Mutations in a nanobody designed against an Alkalibacterium ribonucleotide reductase

The target was the ribonucleoside-diphosphate reductase alpha chain/ribonucleoside-triphosphate reductase from Alkalibacterium.

Target sequence, possibly a single domain: MTGVGFKATKKTLRNLTDIRTNTTLLHSEYKPVPVEKRLENTKVVKMENGYAKIYVGDSKEGWVESLAEYLNLLTKVENEDIHTIKISYNSVRPEGERLKTFGGTASGPAPLQEMFAGIDNVLKNKVDPYLDPIETDDKGYGSVRPVHILDIGNLIGANVVVGGKRIF

Starting nanobody (VHH), numbered sequentially along the chain: QVQLQESGGGLVQPGGSLRLSCAASGSIRIIIIAGWYRQTPGNQRELVATIILGVLTYYADSLKGRFTISRENAENTVYLQMNSLKPEDTAIYYCKYFVLLRSRRLEEYWGQGTQVTVSS

Predicted structure:
Amino acid sequence: MTGVGFKATKKTLRNLTDIRTNTTLLHSEYKPVPVEKRLENTKVVKMENGYAKIYVGDSKEGWVESLAEYLNLLTKVENEDIHTIKISYNSVRPEGERLKTFGGTASGPAPLQEMFAGIDNVLKNKVDPYLDPIETDDKGYGSVRPVHILDIGNLIGANVVVGGKRIF
Amino acid sequence: QVQLQESGGGLVQPGGSLRLSCAASGSIRIIIIAGWYRQTPGNQRELVATIILGVLTYYADSLKGRFTISRENAENTVYLQMNSLKPEDTAIYYCKYFVLLRSRRLEEYWGQGTQVTVSS
């Protein structure tokens, strides 16, 4: 459901998702915390200066939660004052860390960093600048089109599943 | 494991409406992506609508704003509201979920399909 105050338009009648495309995405420098300080679940902190920080939890549900919170920051009207989103991966176990179950090793935060960067590129018309670009209104909202949604779905599958998965 | 149960298909006259439901049973922690597909005889299955994390929605251009996908938190159920139905909407409709299980595995599941027939 779109929560923005707007006139009944062609976009509204076609049930298009409105998402802010003018927000700055920052990835904090990776400085892994000690094991005992790792968050299992994602935490979000909103600050009065228009800044929001997402602290990614060290678990599959934490990774999914971080994506859900990122999308909520861009789509819910209560978050319209957020202009910068910073993602910290410090709780995510580093690449190469041994997994207790058997000889596998952790991926580290890179797949998540790539997913968020890829989504940001889609929203900012950087994936294919000559394709049907998202047009952003004077409040920073753009309507994502079918190709954008399919690209985002495939980024999710490629980066949160070991070995990647094509969703669409 | 998880099983998807589709319901709400059937015979309807042109201009009518149907509401398809896809209910999941089993140990789902989070539904990440849910979608509806349809297939007509002699053609490949096509994506009709999808919803990502309850936030981002996609609709095929061929629907021209007649269909709405939505998600109900209570029973891991996703709906497709189909309005202003036309004979060309006649197809078998399948739901597909991409989920995080309570076992922490990421898995994809398909429903068995429900027939929608639009005919006078």

All structures and effects on binding below are computed predictions, and none was measured.

(1) I52R/Y59F was predicted to bind far worse than the starting design and was discarded. In the binder's CDR2, Ile52 had lain loosely against target Ile149, Ile152, Gly153 and Ile156, while Tyr59 had grazed target Asn15 and Pro146. The mutant could not be placed reliably. A charged arginine beside that nonpolar helix was a plausible cause, although it was not tested alone.

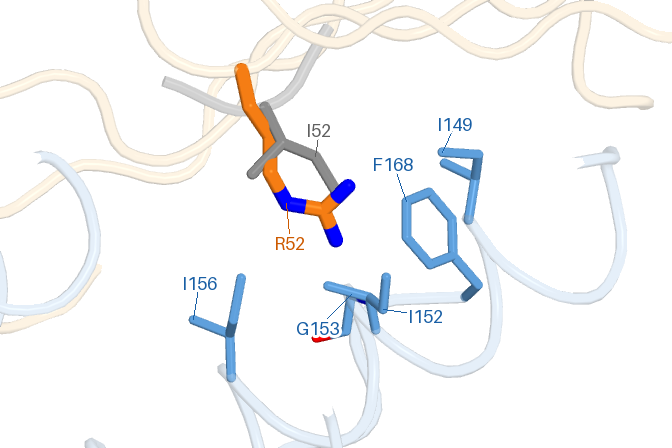
I52R laid onto the parent's pose near target Ile149, Ile152 and Ile156, with the old side chain gray, the new one orange and target residues blue. The close-ups each come from a single predicted structure, whose polar contacts are dashed; some don't hold up in repeat predictions, and the text doesn't count them.

(2) L100A/R104H had a strongly negative predicted effect. In CDR3, Leu100 had rested on target Lys60 and Glu61, and Arg104 had formed salt bridges with target Glu40 and Glu61. No dependable pose emerged. Alanine offers less packing surface and histidine is mostly uncharged, so either mutation could have contributed.

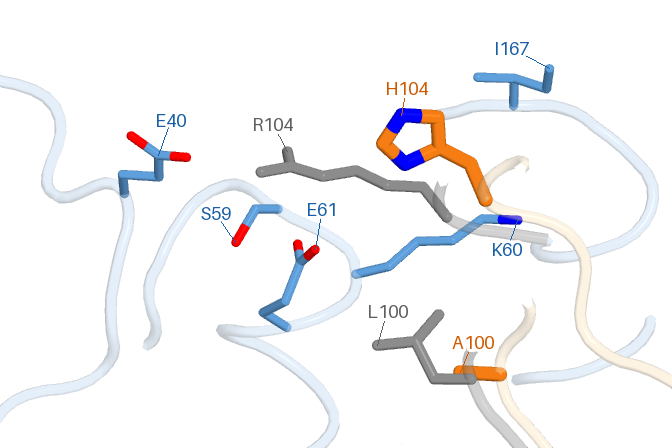
L100A and R104H beside target Glu40, Lys60 and Glu61.

(3) T57N/R104K left computed binding about the same, and the parent sequence was retained. Binder Lys104 preserved the salt bridges, as its charge would suggest, and added a backbone hydrogen bond with target Lys60. Binder residue 57 exchanged a hydrogen bond to the target's Asn15 backbone for a backbone hydrogen bond with Thr17, while framework Leu47 lost contact with target Phe168.

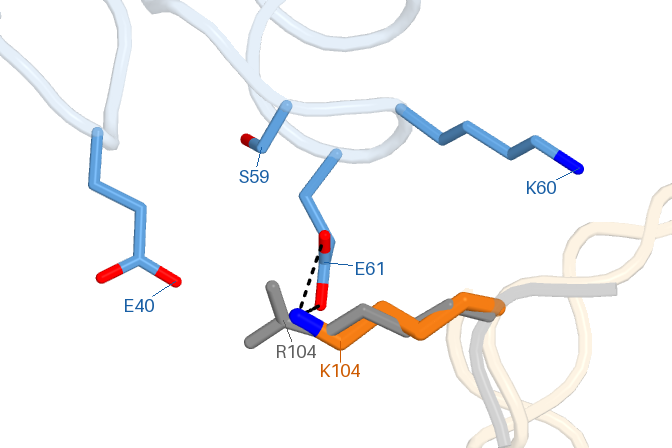
R104K with target Glu40, Lys60 and Glu61.

(4) T57I/R104G was predicted to bind far better and became the parent sequence. Binder Ile57 gave up the hydrogen bond and only brushed target Asn15, Thr17 and Ile149. Gly104 lost the salt bridges and made just a faint contact with target Lys60. These contacts did not explain the gain, and neither mutation could be credited alone, but the lost polar interactions appeared dispensable.

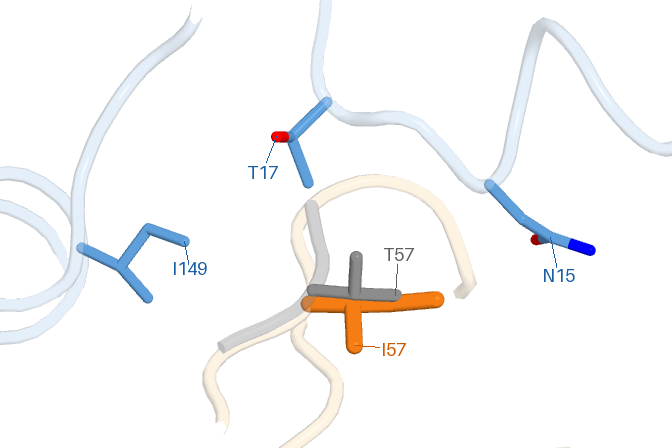
T57I near target Asn15, Thr17 and Ile149.

(5) With L100V, computed binding went down sharply against the new parent sequence. Binder Leu100 had packed against target Lys60 and Glu61, whereas valine scarcely reached Lys60. The shorter, beta-branched side chain probably could not span the gap, and a new contact between binder Ile30 and target Glu61 did not compensate.

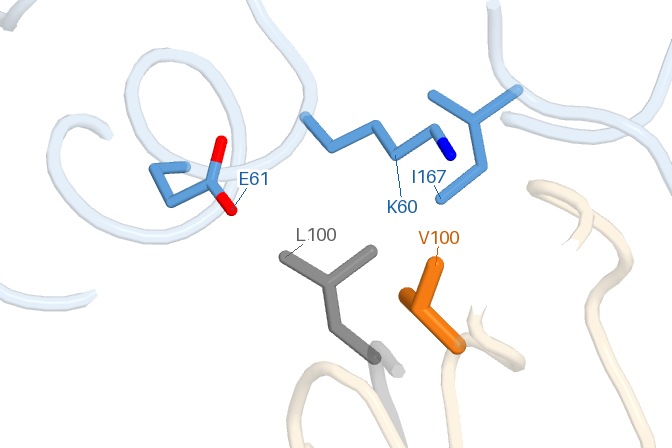
L100V beside target Lys60, Glu61 and Ile167.

(6) I30D/Y59A was computed to be unfavorable. In CDR1, Ile30 had rested on target Val64, a nonpolar partner that aspartate hardly touched and presumably suited less well. Binder residue 59 also lost its slight contact with target Pro146. Elsewhere, binder Ile33 gained target Phe168, but binder Glu108 parted from target Lys165.

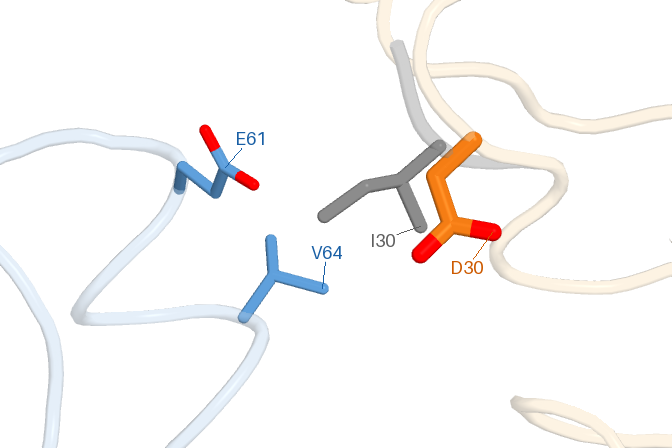
I30D next to target Glu61 and Val64.

(7) R29K/L56V was expected to reduce affinity greatly. Binder Lys29 kept the salt bridge to target Glu61, but Val56 lost leucine's packing against target Leu71 and Ile152 and merely grazed Leu16. The pose shifted, adding contacts at target Glu61 and Val64 while separating binder Ile33, Lys96 and Phe98 from target Ile167. Shortening residue 56 seemed the likelier cause, though it was not isolated.

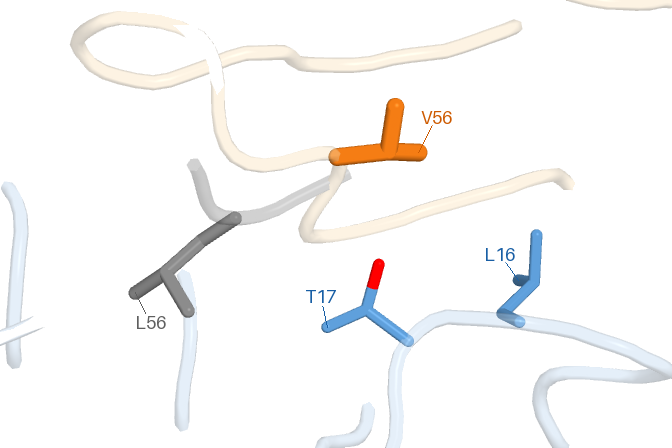
L56V near target Leu16 and Thr17, with the old binder laid onto the new pose.

(8) For I30F/F98P, the predicted effect was strongly negative. Binder Ile30 had contacted target Val64, and Phe98 had covered target loop residues Val161, Lys165 and Ile167. The mutant had no trustworthy pose. Proline removed an aromatic ring and may have distorted CDR3, while the larger Phe30 may have been crowded.

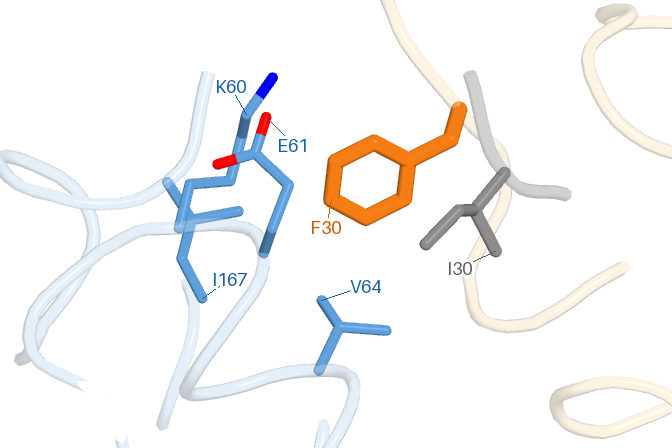
I30F among target Lys60, Glu61, Val64 and Ile167.

(9) A34T was predicted to bind far worse. Neither side chain at this CDR1 position contacted the target consistently. Binder Phe98 and its neighbors were unmutated, yet CDR3 lost the contacts of Leu106 with target Lys60 and Glu108 with target Lys165, while binder Ile30 and Ile33 gained packing. The effect was presumably indirect, with the bulkier threonine disturbing how the loops sat.

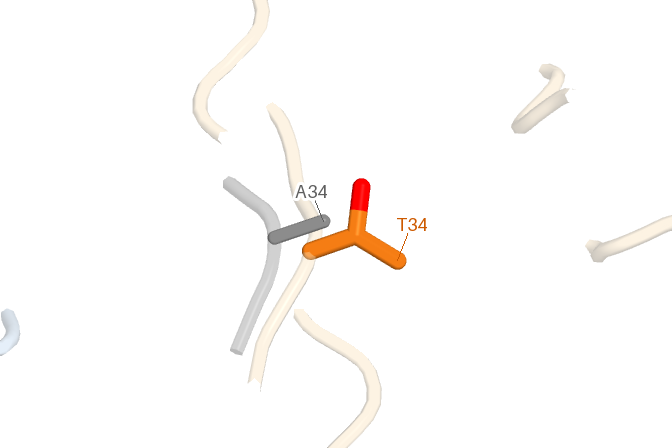
A34T, with no target residue close enough to be drawn.

(10) L56I/Y58I was computed to be highly unfavorable. Binder Leu56 had engaged target Leu71 and Ile152, and Tyr58 had lain against target Pro146 and Ile149. No reliable complex was obtained. Both replacements were hydrophobic, which suggested that this surface depended on side-chain shape as well as nonpolar character.

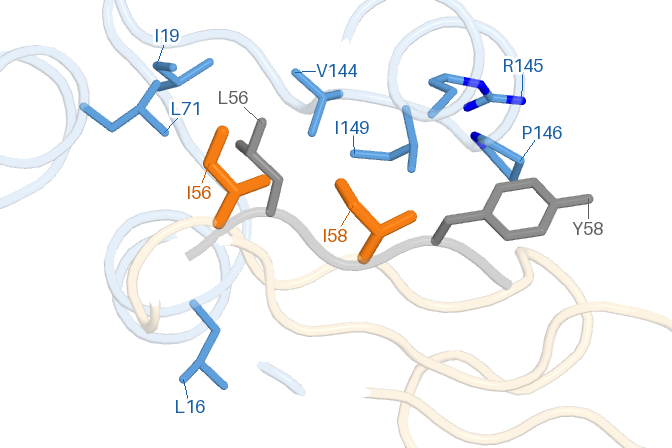
L56I and Y58I with target Ile19, Leu71, Pro146 and Ile149.

(11) G54P/Y59K had an essentially neutral predicted effect and was not carried forward. Binder residue 54 made no persistent target contact in either form, and Lys59 skimmed target Pro146 as tyrosine had. Their marginal role at the interface probably explained the tolerance.

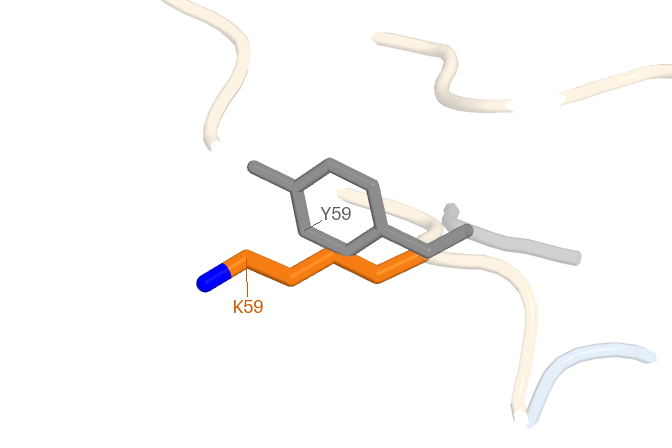
Y59K, with no target residue near enough to be shown.

(12) With I52F/I57A, computed binding went down steeply. Binder Ile52 had lightly touched target Ile149, Gly153 and Ile156, and Ile57 had done the same with target Asn15, Thr17 and Ile149. The mutant's placement was uncertain. Phenylalanine may have been too large beside the helix, or alanine may have supported CDR2 less well.

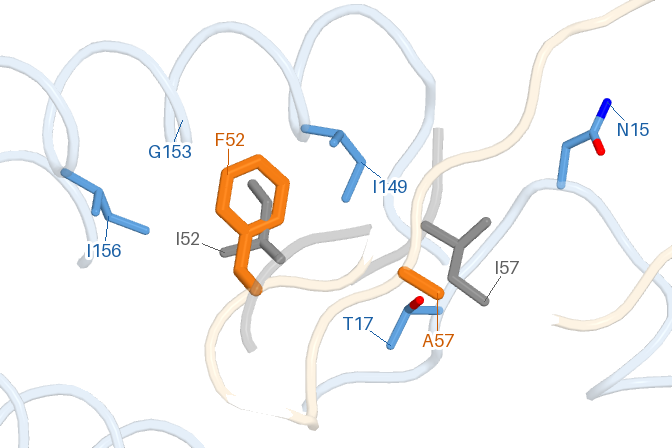
I52F and I57A near target Asn15, Thr17, Ile149 and Ile156.

(13) L106F was expected to enhance affinity and was adopted into the parent sequence. In CDR3, Phe106 retained leucine's contacts with target Lys60, Val160 and Val161 and also reached Val64. Binder Phe98 additionally met target Val160. The larger ring apparently filled the nonpolar space between the target's Val64 and Val160 more completely.

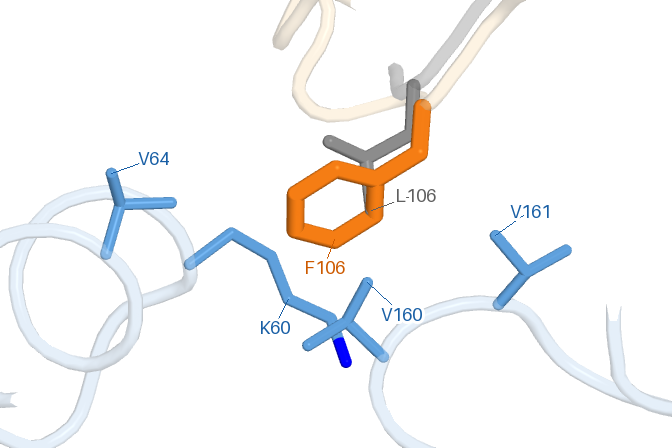
L106F among target Lys60, Val64, Val160 and Val161.

(14) I32Y/L53A had a positive predicted effect, and both mutations were carried forward. Binder Ile32 had packed only against target Val64, whereas Tyr32 extended to Leu67 and Ile156 as well. Binder Ala53 still met target Leu67 and Ala68 despite its smaller size. Binder Ile33, Ile52 and Val55 gained packing, while Leu56 lost target Ile149 and Phe106 lost target Val161. The ring plausibly bridged the target helices, perhaps with room made by alanine, but the contributions were not separated.

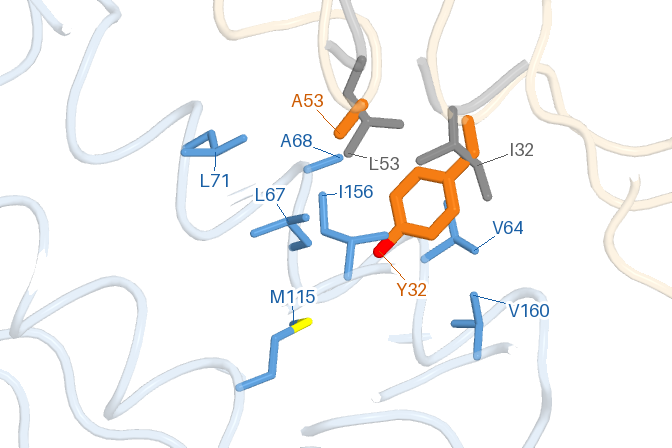
I32Y and L53A with target Val64, Leu67, Ala68 and Ile156.

(15) I57T/G104Y was predicted to bind far worse. Binder Thr57 grazed target Leu16 and Thr17 just as isoleucine had. Tyr104 replaced glycine's backbone hydrogen bond to target Lys60 with packing against target Lys60 and Phe102. Other contacts formed, but binder Tyr32, Leu47 and Leu100 lost target Leu67, Phe168 and Glu61, respectively. Bulk at 104 may have rearranged the interface, although the return to threonine at 57 could also have been responsible.

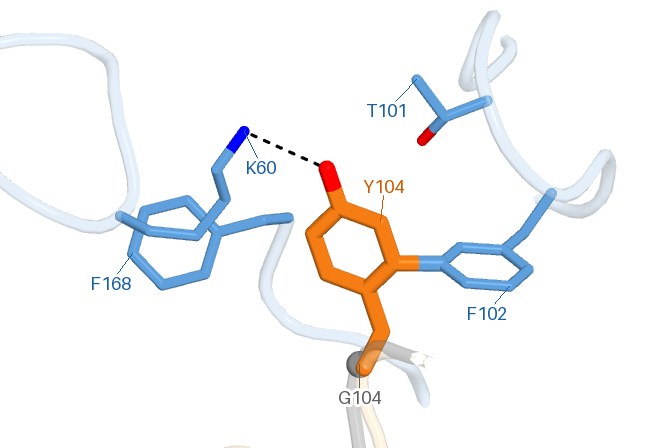
G104Y near target Lys60 and Phe102, with the old binder laid onto the new pose.

(16) T50W/Y58M was computed to be very unfavorable. Binder Thr50 had sat against target Phe168, and Tyr58 against target Arg145, Pro146 and Ile149. No convincing pose was found. Tryptophan may have overfilled a small site, and flexible methionine may have been a poor substitute for a flat ring.

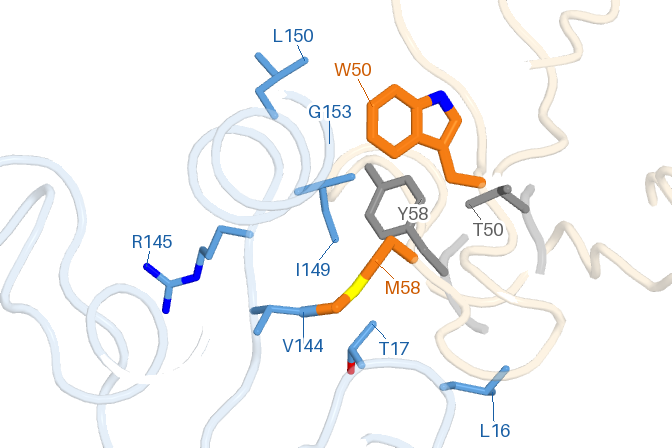
T50W and Y58M beside target Arg145, Ile149, Leu150 and Gly153.

(17) F106S was expected to reduce affinity severely. Binder Phe106 had spanned target Lys60, Val64 and Val160, whereas serine contacted only Val161. Binder Tyr32, Leu47 and Phe98 also lost packing, despite gains by Ile30 and Ile52. Together with L106F, this suggested that the site favored a large hydrophobic side chain.

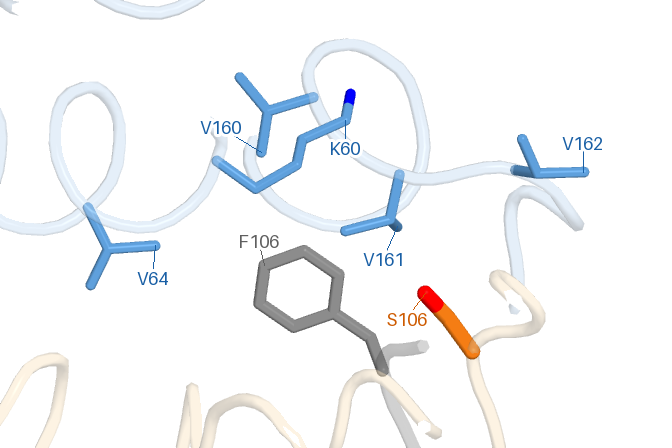
F106S with target Lys60, Val64, Val160 and Val161.

The best design was mutant 14, which carried I32Y/L53A/T57I/R104G/L106F. It was predicted to bind far better than the starting nanobody, and its interface was modelled with confidence.

Final sequence: QVQLQESGGGLVQPGGSLRLSCAASGSIRIIYIAGWYRQTPGNQRELVATIIAGVLIYYADSLKGRFTISRENAENTVYLQMNSLKPEDTAIYYCKYFVLLRSGRFEEYWGQGTQVTVSS

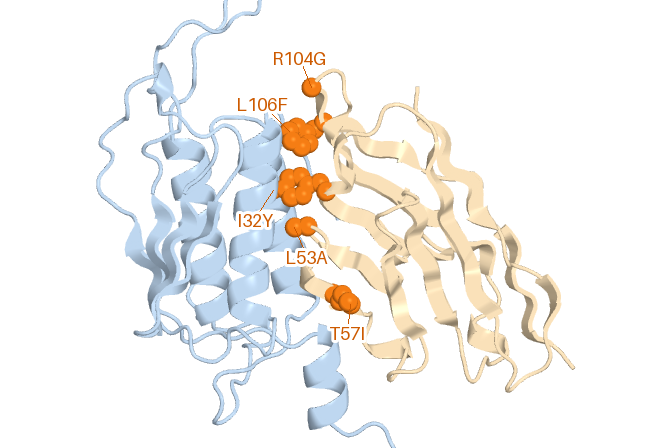
The whole final complex, with the target pale blue, the binder pale orange and the side chains that differ from the start as orange spheres.

Overall, the predictions favored a largely hydrophobic interface built around aromatic binder residues. Phe106 spanned target Val64 and Val160, Tyr32 (introduced with Ala53) reached target Val64, Leu67 and Ile156, Phe98 covered target Val160, Val161, Lys165 and Ile167, and Tyr58 lay on target Arg145, Pro146 and Ile149. Leucine's reach was preferred at binder position 100, against target Lys60 and Glu61, and probably at 56, against target Leu71. Polar support came from binder Lys96 bonding to the target's Ile167 backbone and binder Glu108 pairing with target Lys165. The binder combination of Ile57 and Gly104 was favored over the original hydrogen bond and salt bridges, and positions 54 and 59 tolerated proline and lysine.

The predictions most clearly disfavored serine at binder position 106, valine at 100 and threonine in place of Ala34. Less certainly, because the evidence came from paired mutations, they also argued against charge or extra bulk at 30 and 52, large rings at 50 and 104, beta-branching at 56, and removal of the aromatic rings at 58 and 98.